The starting design was a 63-residue minibinder against a C2H2-type domain-containing protein from Microbacteriaceae.

Target: MADPLADFLSGDPQRIWQASWDIIGTRDKNVLEHLRPALPAIERATANIELGGMIFSNRDALVHALDKVQNYRAWKCWCDDYRRLLAFDPTREEERGHVRMLTQDRSGWPVTYECECTICGREFHVDEGEHHARWWQWTPR

Starting binder: MKKELKEKLKELFKANPMMYSPGPTPKINEKGIDKLHDLFKPFGVSKEEFIKIVFEALDEVQR

Computed backbone of the complex, before any changes:
Amino acid sequence: MADPLADFLSGDPQRIWQASWDIIGTRDKNVLEHLRPALPAIERATANIELGGMIFSNRDALVHALDKVQNYRAWKCWCDDYRRLLAFDPTREEERGHVRMLTQDRSGWPVTYECECTICGREFHVDEGEHHARWWQWTPR
Amino acid sequence: MKKELKEKLKELFKANPMMYSPGPTPKINEKGIDKLHDLFKPFGVSKEEFIKIVFEALDEVQR
Repeated sequence: MADPLADFLSGDPQRIWQASWDIIGTRDKNVLEHLRPALPAIERATANIELGGMIFSNRDALVHALDKVQNYRAWKCWCDDYRRLLAFDPTREEERGHVRMLTQDRSGWPVTYECECTICGREFHVDEGEHHARWWQWTPR
Repeated sequence: MKKELKEKLKELFKANPMMYSPGPTPKINEKGIDKLHDLFKPFGVSKEEFIKIVFEALDEVQR
């Protein structure tokens, strides 16, 4: 991971966009803790930057990255993010060791998954959406 | 004609991931879709059908 603080402060929409996605996906608590005191500076540096996105607003990624930094708490499990976003593919999360796949139902529509967090054991029902873009709605059980 | 439109959109989306990638809780840019529809106006597709083809193309690029 490059230096996300420098990217957020760069004035470069592509660097800001990529840093936003890096933070959304990170499980590095030191990165989040390093960024938190800089949030006011990041907000000032990005407030008037056109982030673009022809079909989807790229500011959506920035907003959620900064929300994660602001709301990160050492006692919260990383899996708390799953219910907040649509970006977490359960197959990818299993490959990364973040969840254990309990069941997968591809026999009908929608495709569904049942997953268990490998850290805290919380179980999730996941609906896979195929309309517009591929997305995953995670619901705690 | 609709198949040709979809394939051209797929080429555009693959070449420009920042401009066309979905967000983490995708918020649609209606003005951007209108601009894109205007650029592809010669295909003669209604806005409703154009939006359908756009999202079909995005789904296929994500695979």

The structures and binding effects described here were all computed, and none was measured at the bench.

A long loop between the binder's first two helices lay across the target, reaching from P13 and W17 to the surface around W21, H64 and L85. Side chains from that loop and all three binder helices gathered around the target's M54, I55 and F56, while the binder's C-terminus sat beside target R134. Each mutant was made from the best design so far, called the parent, and compared with it.

## Mutant 1: P24→Y

Predicted affinity fell sharply with P24→Y. In the parent, this loop proline nestled against the target's W21, I24, D60, A61, H64 and L85, and made a backbone hydrogen bond with its L86. The mutant could not be placed reliably, perhaps because tyrosine is much bulkier and lacks proline's backbone restraint.

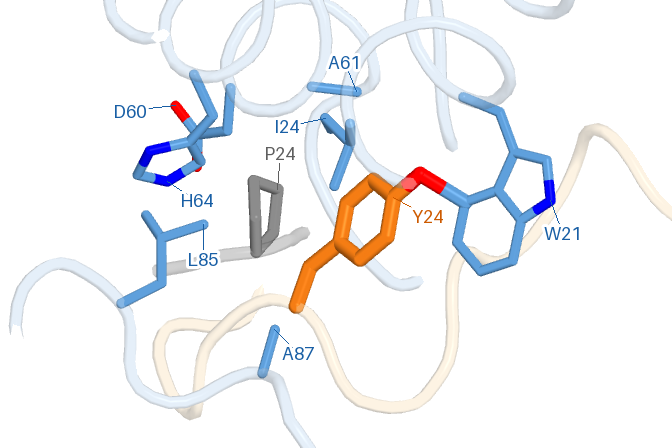
P24→Y near target W21, H64 and L85, with the old side chain gray, the new one orange and target residues blue. Only one of the repeated predictions is pictured each time, with dashes for its possible hydrogen bonds; the description keeps to bonds found in a majority of the models.

## Mutant 2: S21→I and I28→Y

With S21→I and I28→Y, the binder was expected to bind less well. In the binder's loop, S21 had only grazed target W17 and F56, while I28 rested on F56. Both replacements added bulk, but no dependable arrangement emerged to show whether either crowded the target.

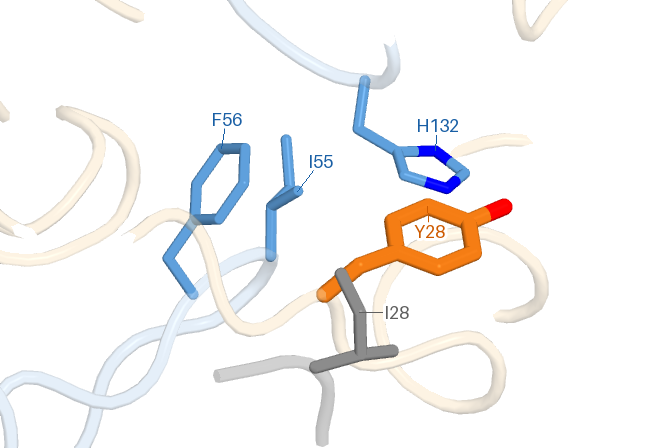
I28→Y beside target I55, F56 and H132.

## Mutant 3: P24→S

P24→S was predicted to be highly detrimental, and the binder's position became uncertain. Serine is small, so excess bulk could not be the whole problem at this site. Losing the proline ring probably cost both a nonpolar contact surface and the loop's stiffness.

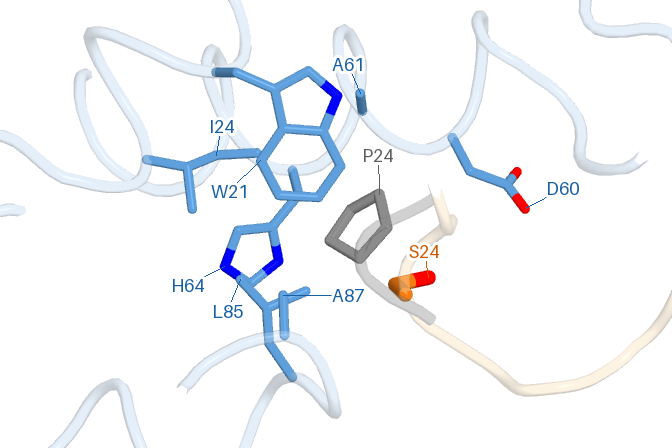
P24→S among target W21, I24, H64 and L85.

## Mutant 4: Y20→L and D59→E

The computed outcome of Y20→L with D59→E was a large loss of binding. The loop's Y20 had lain against target M54 and I55, and D59, in the third helix, had formed a salt bridge with target R134. One mutation removed an aromatic ring and the other lengthened an acid. With no trustworthy model of the complex, their effects could not be separated.

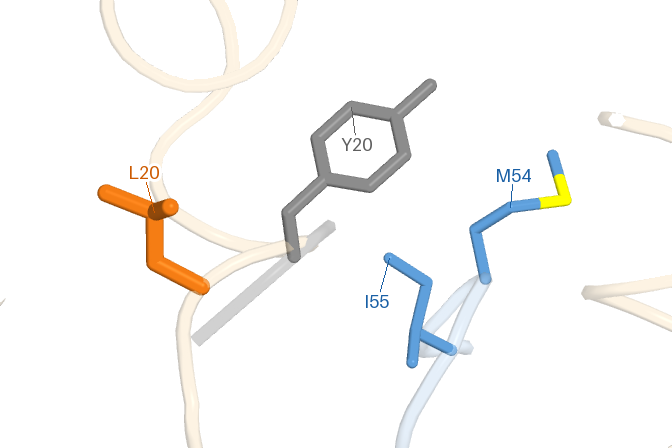
Y20→L by target M54 and I55, with the mutant overlaid on the parent's pose.

## Mutant 5: P24→N

The P24→N mutant probably bound far more weakly, according to the prediction, and had no well-defined placement. Asparagine's polar amide seemed a poor substitute for a ring that had touched tryptophan, isoleucine and leucine on the target.

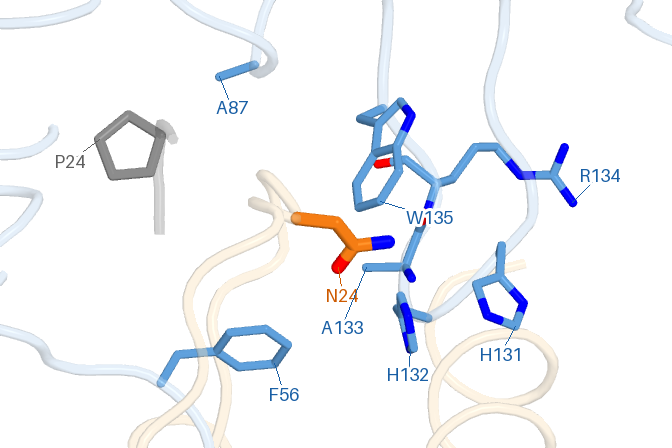
P24→N superimposed on the parent's pose, with target F56, A87 and H132.

## Mutant 6: M18→I

With M18→I, the binder underperformed the parent in predicted binding. The loop's M18 had stretched along target P13, Q14 and W17, its backbone hydrogen-bonded to target N58. Isoleucine is also hydrophobic, but shorter and branched near the backbone. It may have fitted less well, although its contacts remained unresolved.

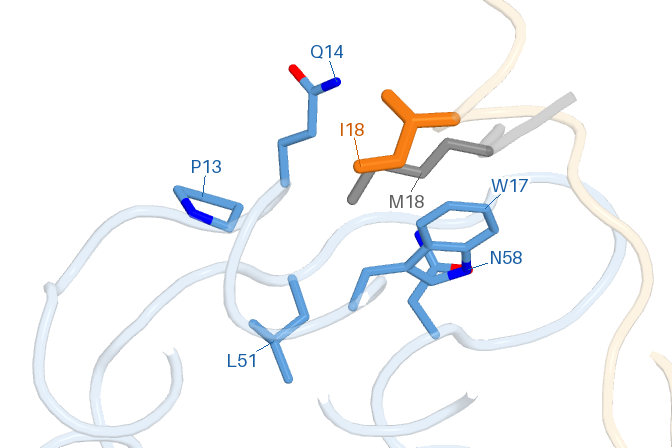
M18→I near target P13, Q14 and W17.

## Mutant 7: R63→A

Predicted affinity stayed about the same with R63→A. The binder's terminal arginine had sat near the like charge of target R134, whereas alanine made no consistent contact. Elsewhere, binder P24 lost touch with target I24 and L85, and binder T25 lost its backbone hydrogen bond to target D60. Any relief from repulsion may have been offset, and the mutation was not kept.

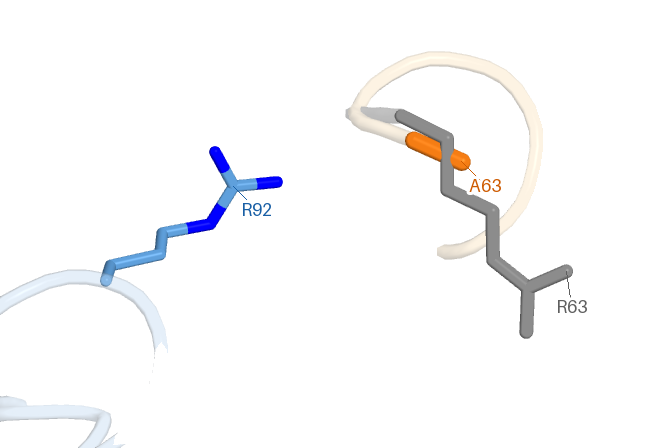
R63→A with target R92, the parent overlaid on the mutant's pose.

## Mutant 8: M18→K

Introducing M18→K was expected to weaken binding, and it left the binding geometry in doubt. Lysine is long and unbranched like methionine, but its charged tip was plausibly less suited to the rings of target P13 and W17.

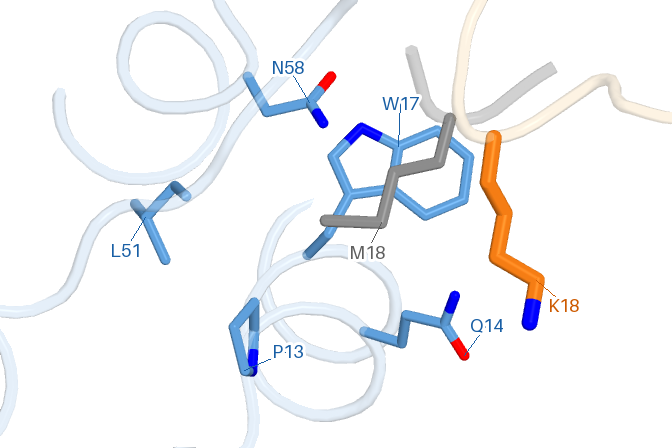
M18→K beside target P13, W17 and L51.

## Mutant 9: P24→E

P24→E was predicted to harm binding severely. No convincing complex was found. Besides giving up the ring, glutamate would have brought a negative charge to a largely nonpolar site bordered by the target's acidic D60.

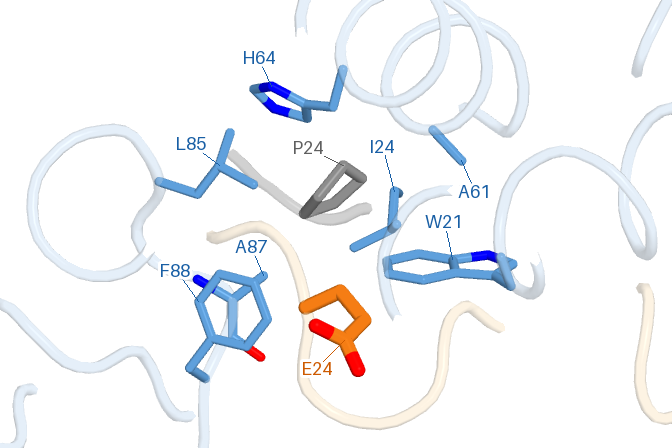
P24→E amid target W21, I24, H64 and L85.

## Mutant 10: L58→I

The modelled result of L58→I was a loss of binding. From the binder's third helix, L58 had pressed against target I55 and F56. The mutant's fit was uncertain, but since isoleucine matches leucine in size, its different branching or lower helix preference was the likely cause.

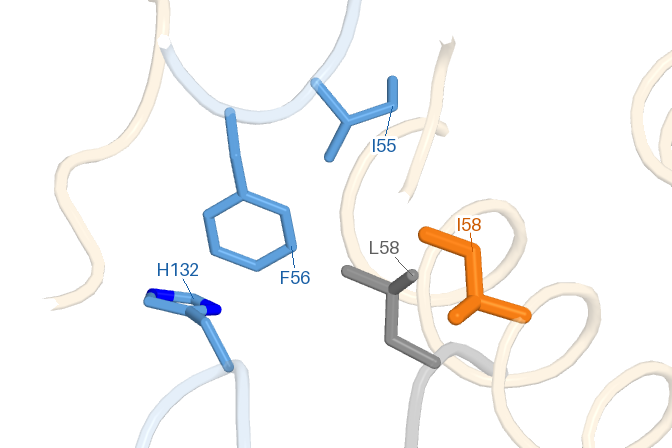
L58→I next to target I55, F56 and H132.

## Mutant 11: P24→D and I33→W

The mutant carrying P24→D and I33→W was computed to bind much worse, with no settled orientation. Binder I33, in the second helix, had touched target I55, where tryptophan would need more room. Yet every single replacement of P24 had been similarly damaging, so this pair revealed little about position 33.

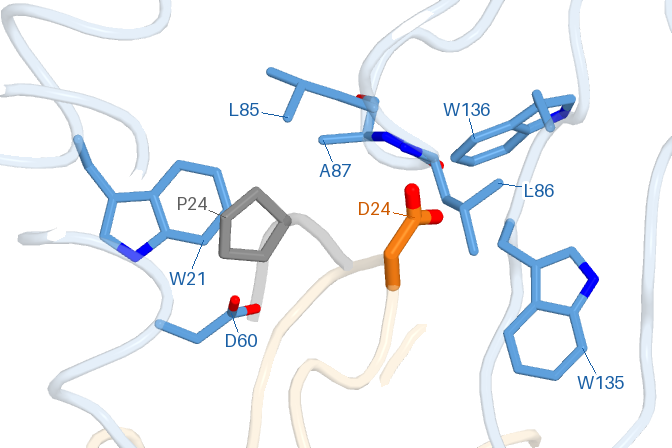
P24→D laid over the parent's pose, with target W21, D60 and L85.

## Mutant 12: M18→L

With M18→L, predicted binding fell far below the parent's, and the interface could not be modelled with confidence. Together with the isoleucine and lysine mutants, this suggested that the surface at target P13 and W17 preferred a chain both slender and nonpolar. Why leucine fared worst was unexplained.

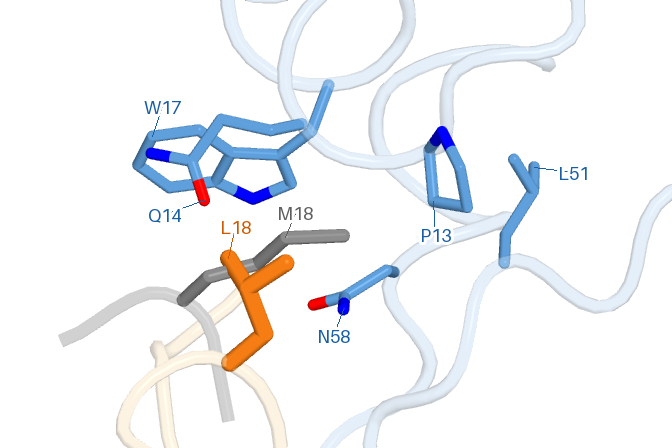
M18→L near target P13, Q14 and W17.

## Mutant 13: N29→G

Predicted affinity went down with N29→G. This loop asparagine had hydrogen-bonded to the backbone of target G53 and lain against target I55, with which it also shared a backbone hydrogen bond. Glycine removed the amide and probably loosened the loop, though the mutant's placement was too uncertain to confirm this.

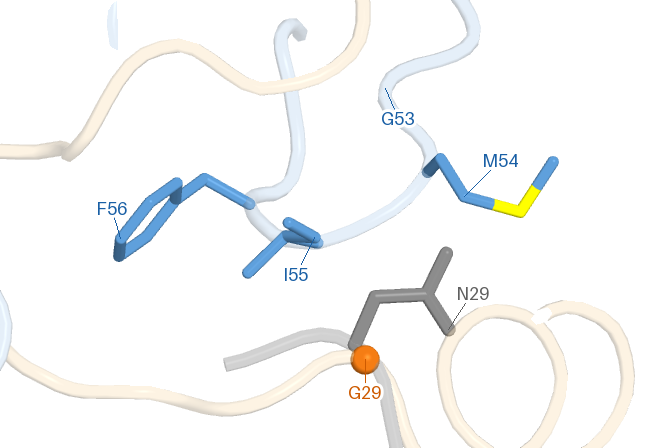
N29→G on the parent's pose, alongside target G53, M54 and I55.

## Mutant 14: P26→D

With P26→D, the binder was expected to bind better. The loop proline had rested on target F56, whereas aspartate only brushed the target's F56, L86, H132 and W135. Binder T25 also lost contact with target L85, and binder L36 with target I55. These changes did not explain the gain, although a polar group may have suited the neighborhood of H132. This mutant became the parent.

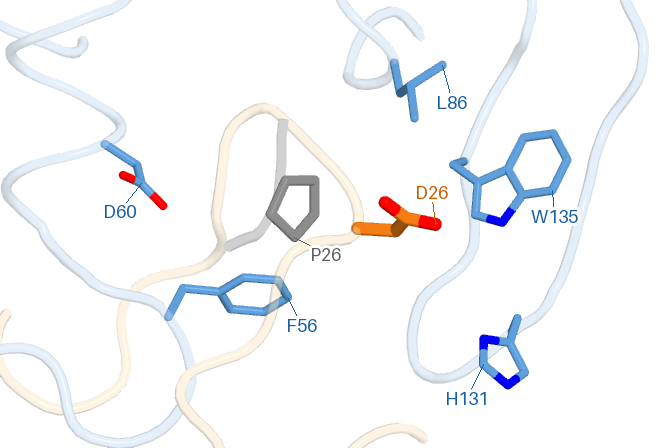
P26→D near target F56, D60, L86 and W135.

## Mutant 15: K27→Y

K27→Y was predicted to be strongly detrimental, and it gave no reliable binding arrangement. The parent's loop lysine made only glancing contact with target F56 and D60. Its positive charge may nonetheless have complemented D60, or offset the binder's new D26.

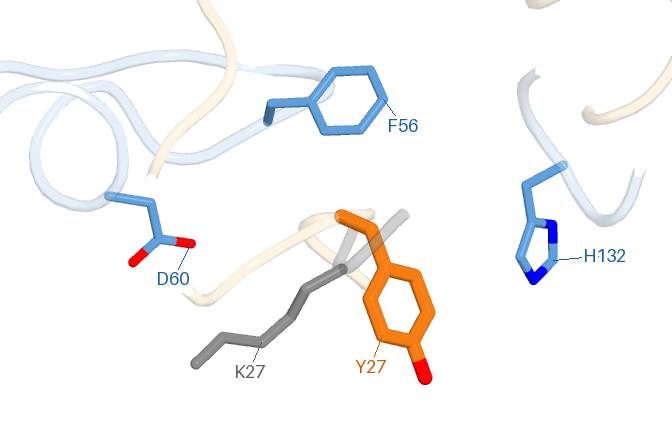
K27→Y overlaid on the parent's pose, with target F56, D60 and H132.

## Mutant 16: M19→E

The computed outcome of M19→E was a gain in binding. The loop methionine had leaned on target M54 and shared a backbone hydrogen bond with it. Glutamate kept that bond, touched target G52 and added hydrogen bonds to the backbone of G53 and M54. Binder D26 also gained a backbone hydrogen bond to target H132.

A carboxylate is a good partner for exposed backbone NH groups, which probably explained the improvement. E19 joined D26 in the parent.

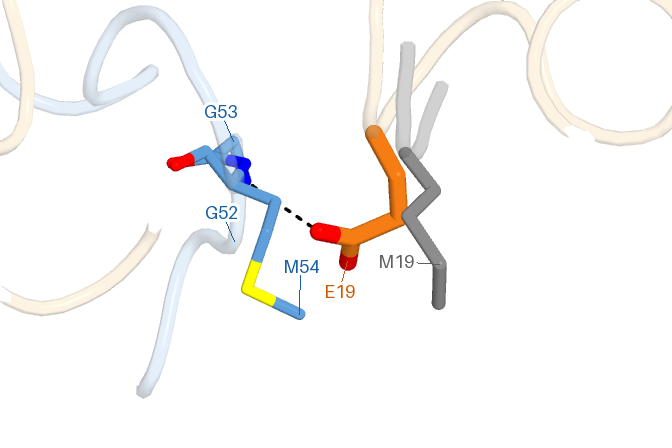
M19→E at target G52, G53 and M54.

## Mutant 17: E19→L and K27→M

The mutant with E19→L and K27→M was predicted to bind far worse. Leucine kept the backbone pairing with target M54 and lay against it, but lost glutamate's side-chain hydrogen bonds. Methionine, like lysine, scarcely reached target F56 and D60.

Binder S21 gained hydrogen bonds to target W17 and W21, while binder D26 lost its bond to target H132 and binder P24 its contact with target L85. Both mutations removed a charge, and either could have driven the loss.

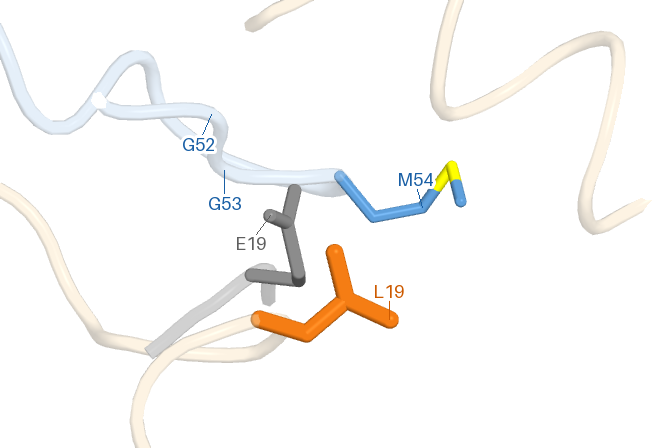
E19→L at target G52, G53 and M54.

## Mutant 18: K27→Y

With K27→Y, now on the parent carrying E19, the binder again fell far short in predicted binding. Tyrosine skimmed target F56 and no longer reached D60. Binder D26 lost its bond to target H132, although binder S21 gained contacts with target W17, and binder F55 with target A133. The repeated loss suggested that lysine contributed more than its slight contacts implied, possibly through charge.

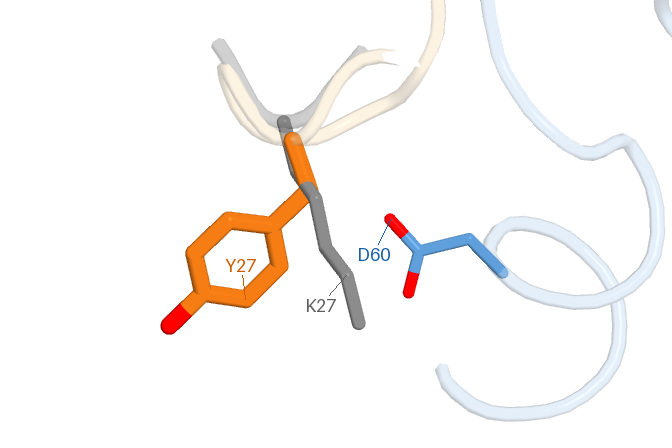
K27→Y beside target D60.

## Mutant 19: Y20→F and D59→L

Predicted affinity went up with Y20→F and D59→L. Phenylalanine retained tyrosine's contacts with target M54 and I55, so the hydroxyl appeared dispensable. Leucine exchanged the salt bridge to target R134 for packing against target E130 and A133.

Binder P24 regained target I24, and binder T25 its hydrogen bonds to target D60. Contacts were lost between binder E19, D26 and N29 and target G52, H132 and F56, respectively. Neither mutation could be credited alone, and both were kept.

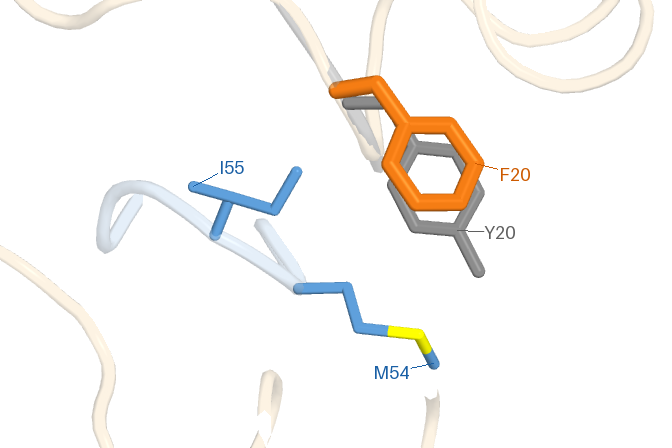
Y20→F against target M54 and I55.

## What the target favored

The best design carried M19→E, Y20→F, P26→D and D59→L. It was predicted to bind far better than the starting design, and its interface was modelled with confidence.

Final binder: MKKELKEKLKELFKANPMEFSPGPTDKINEKGIDKLHDLFKPFGVSKEEFIKIVFEALLEVQR

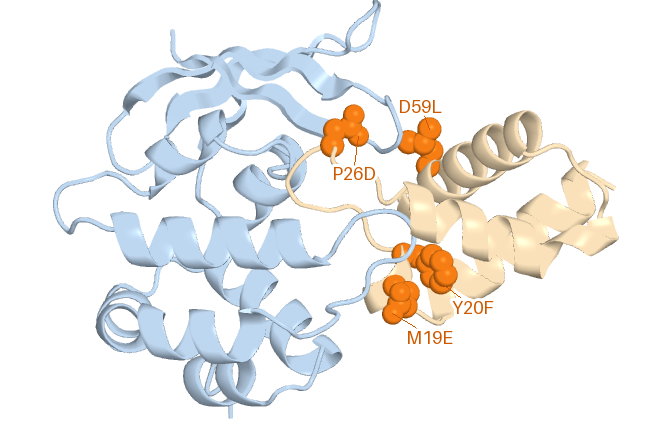
The final complex, with the target pale blue, the binder pale orange and side chains that differ from the start as orange spheres.

The predictions favored a hydrophobic enclosure around target I55 and F56, supplied by binder F13, F20, P22, I28, I33, V54, F55 and L58. Shape mattered, with leucine preferred to isoleucine at 58. The binder's loop did best with proline at 24, against target W21, H64 and L85, and methionine at 18, along target P13 and W17.

Polar groups were favored around this core: binder E19 and N29 for the target backbone at G53 to I55, binder K27 near target D60, and binder D26, which in the final model hydrogen-bonded to target H132. An aromatic ring at 20 and leucine at 59 were supported only as a pair, while R63 appeared dispensable in the starting design.

The changes to avoid, by these predictions, were replacing P24, putting a branched or charged residue at 18, stripping N29 to glycine and exchanging K27 for tyrosine.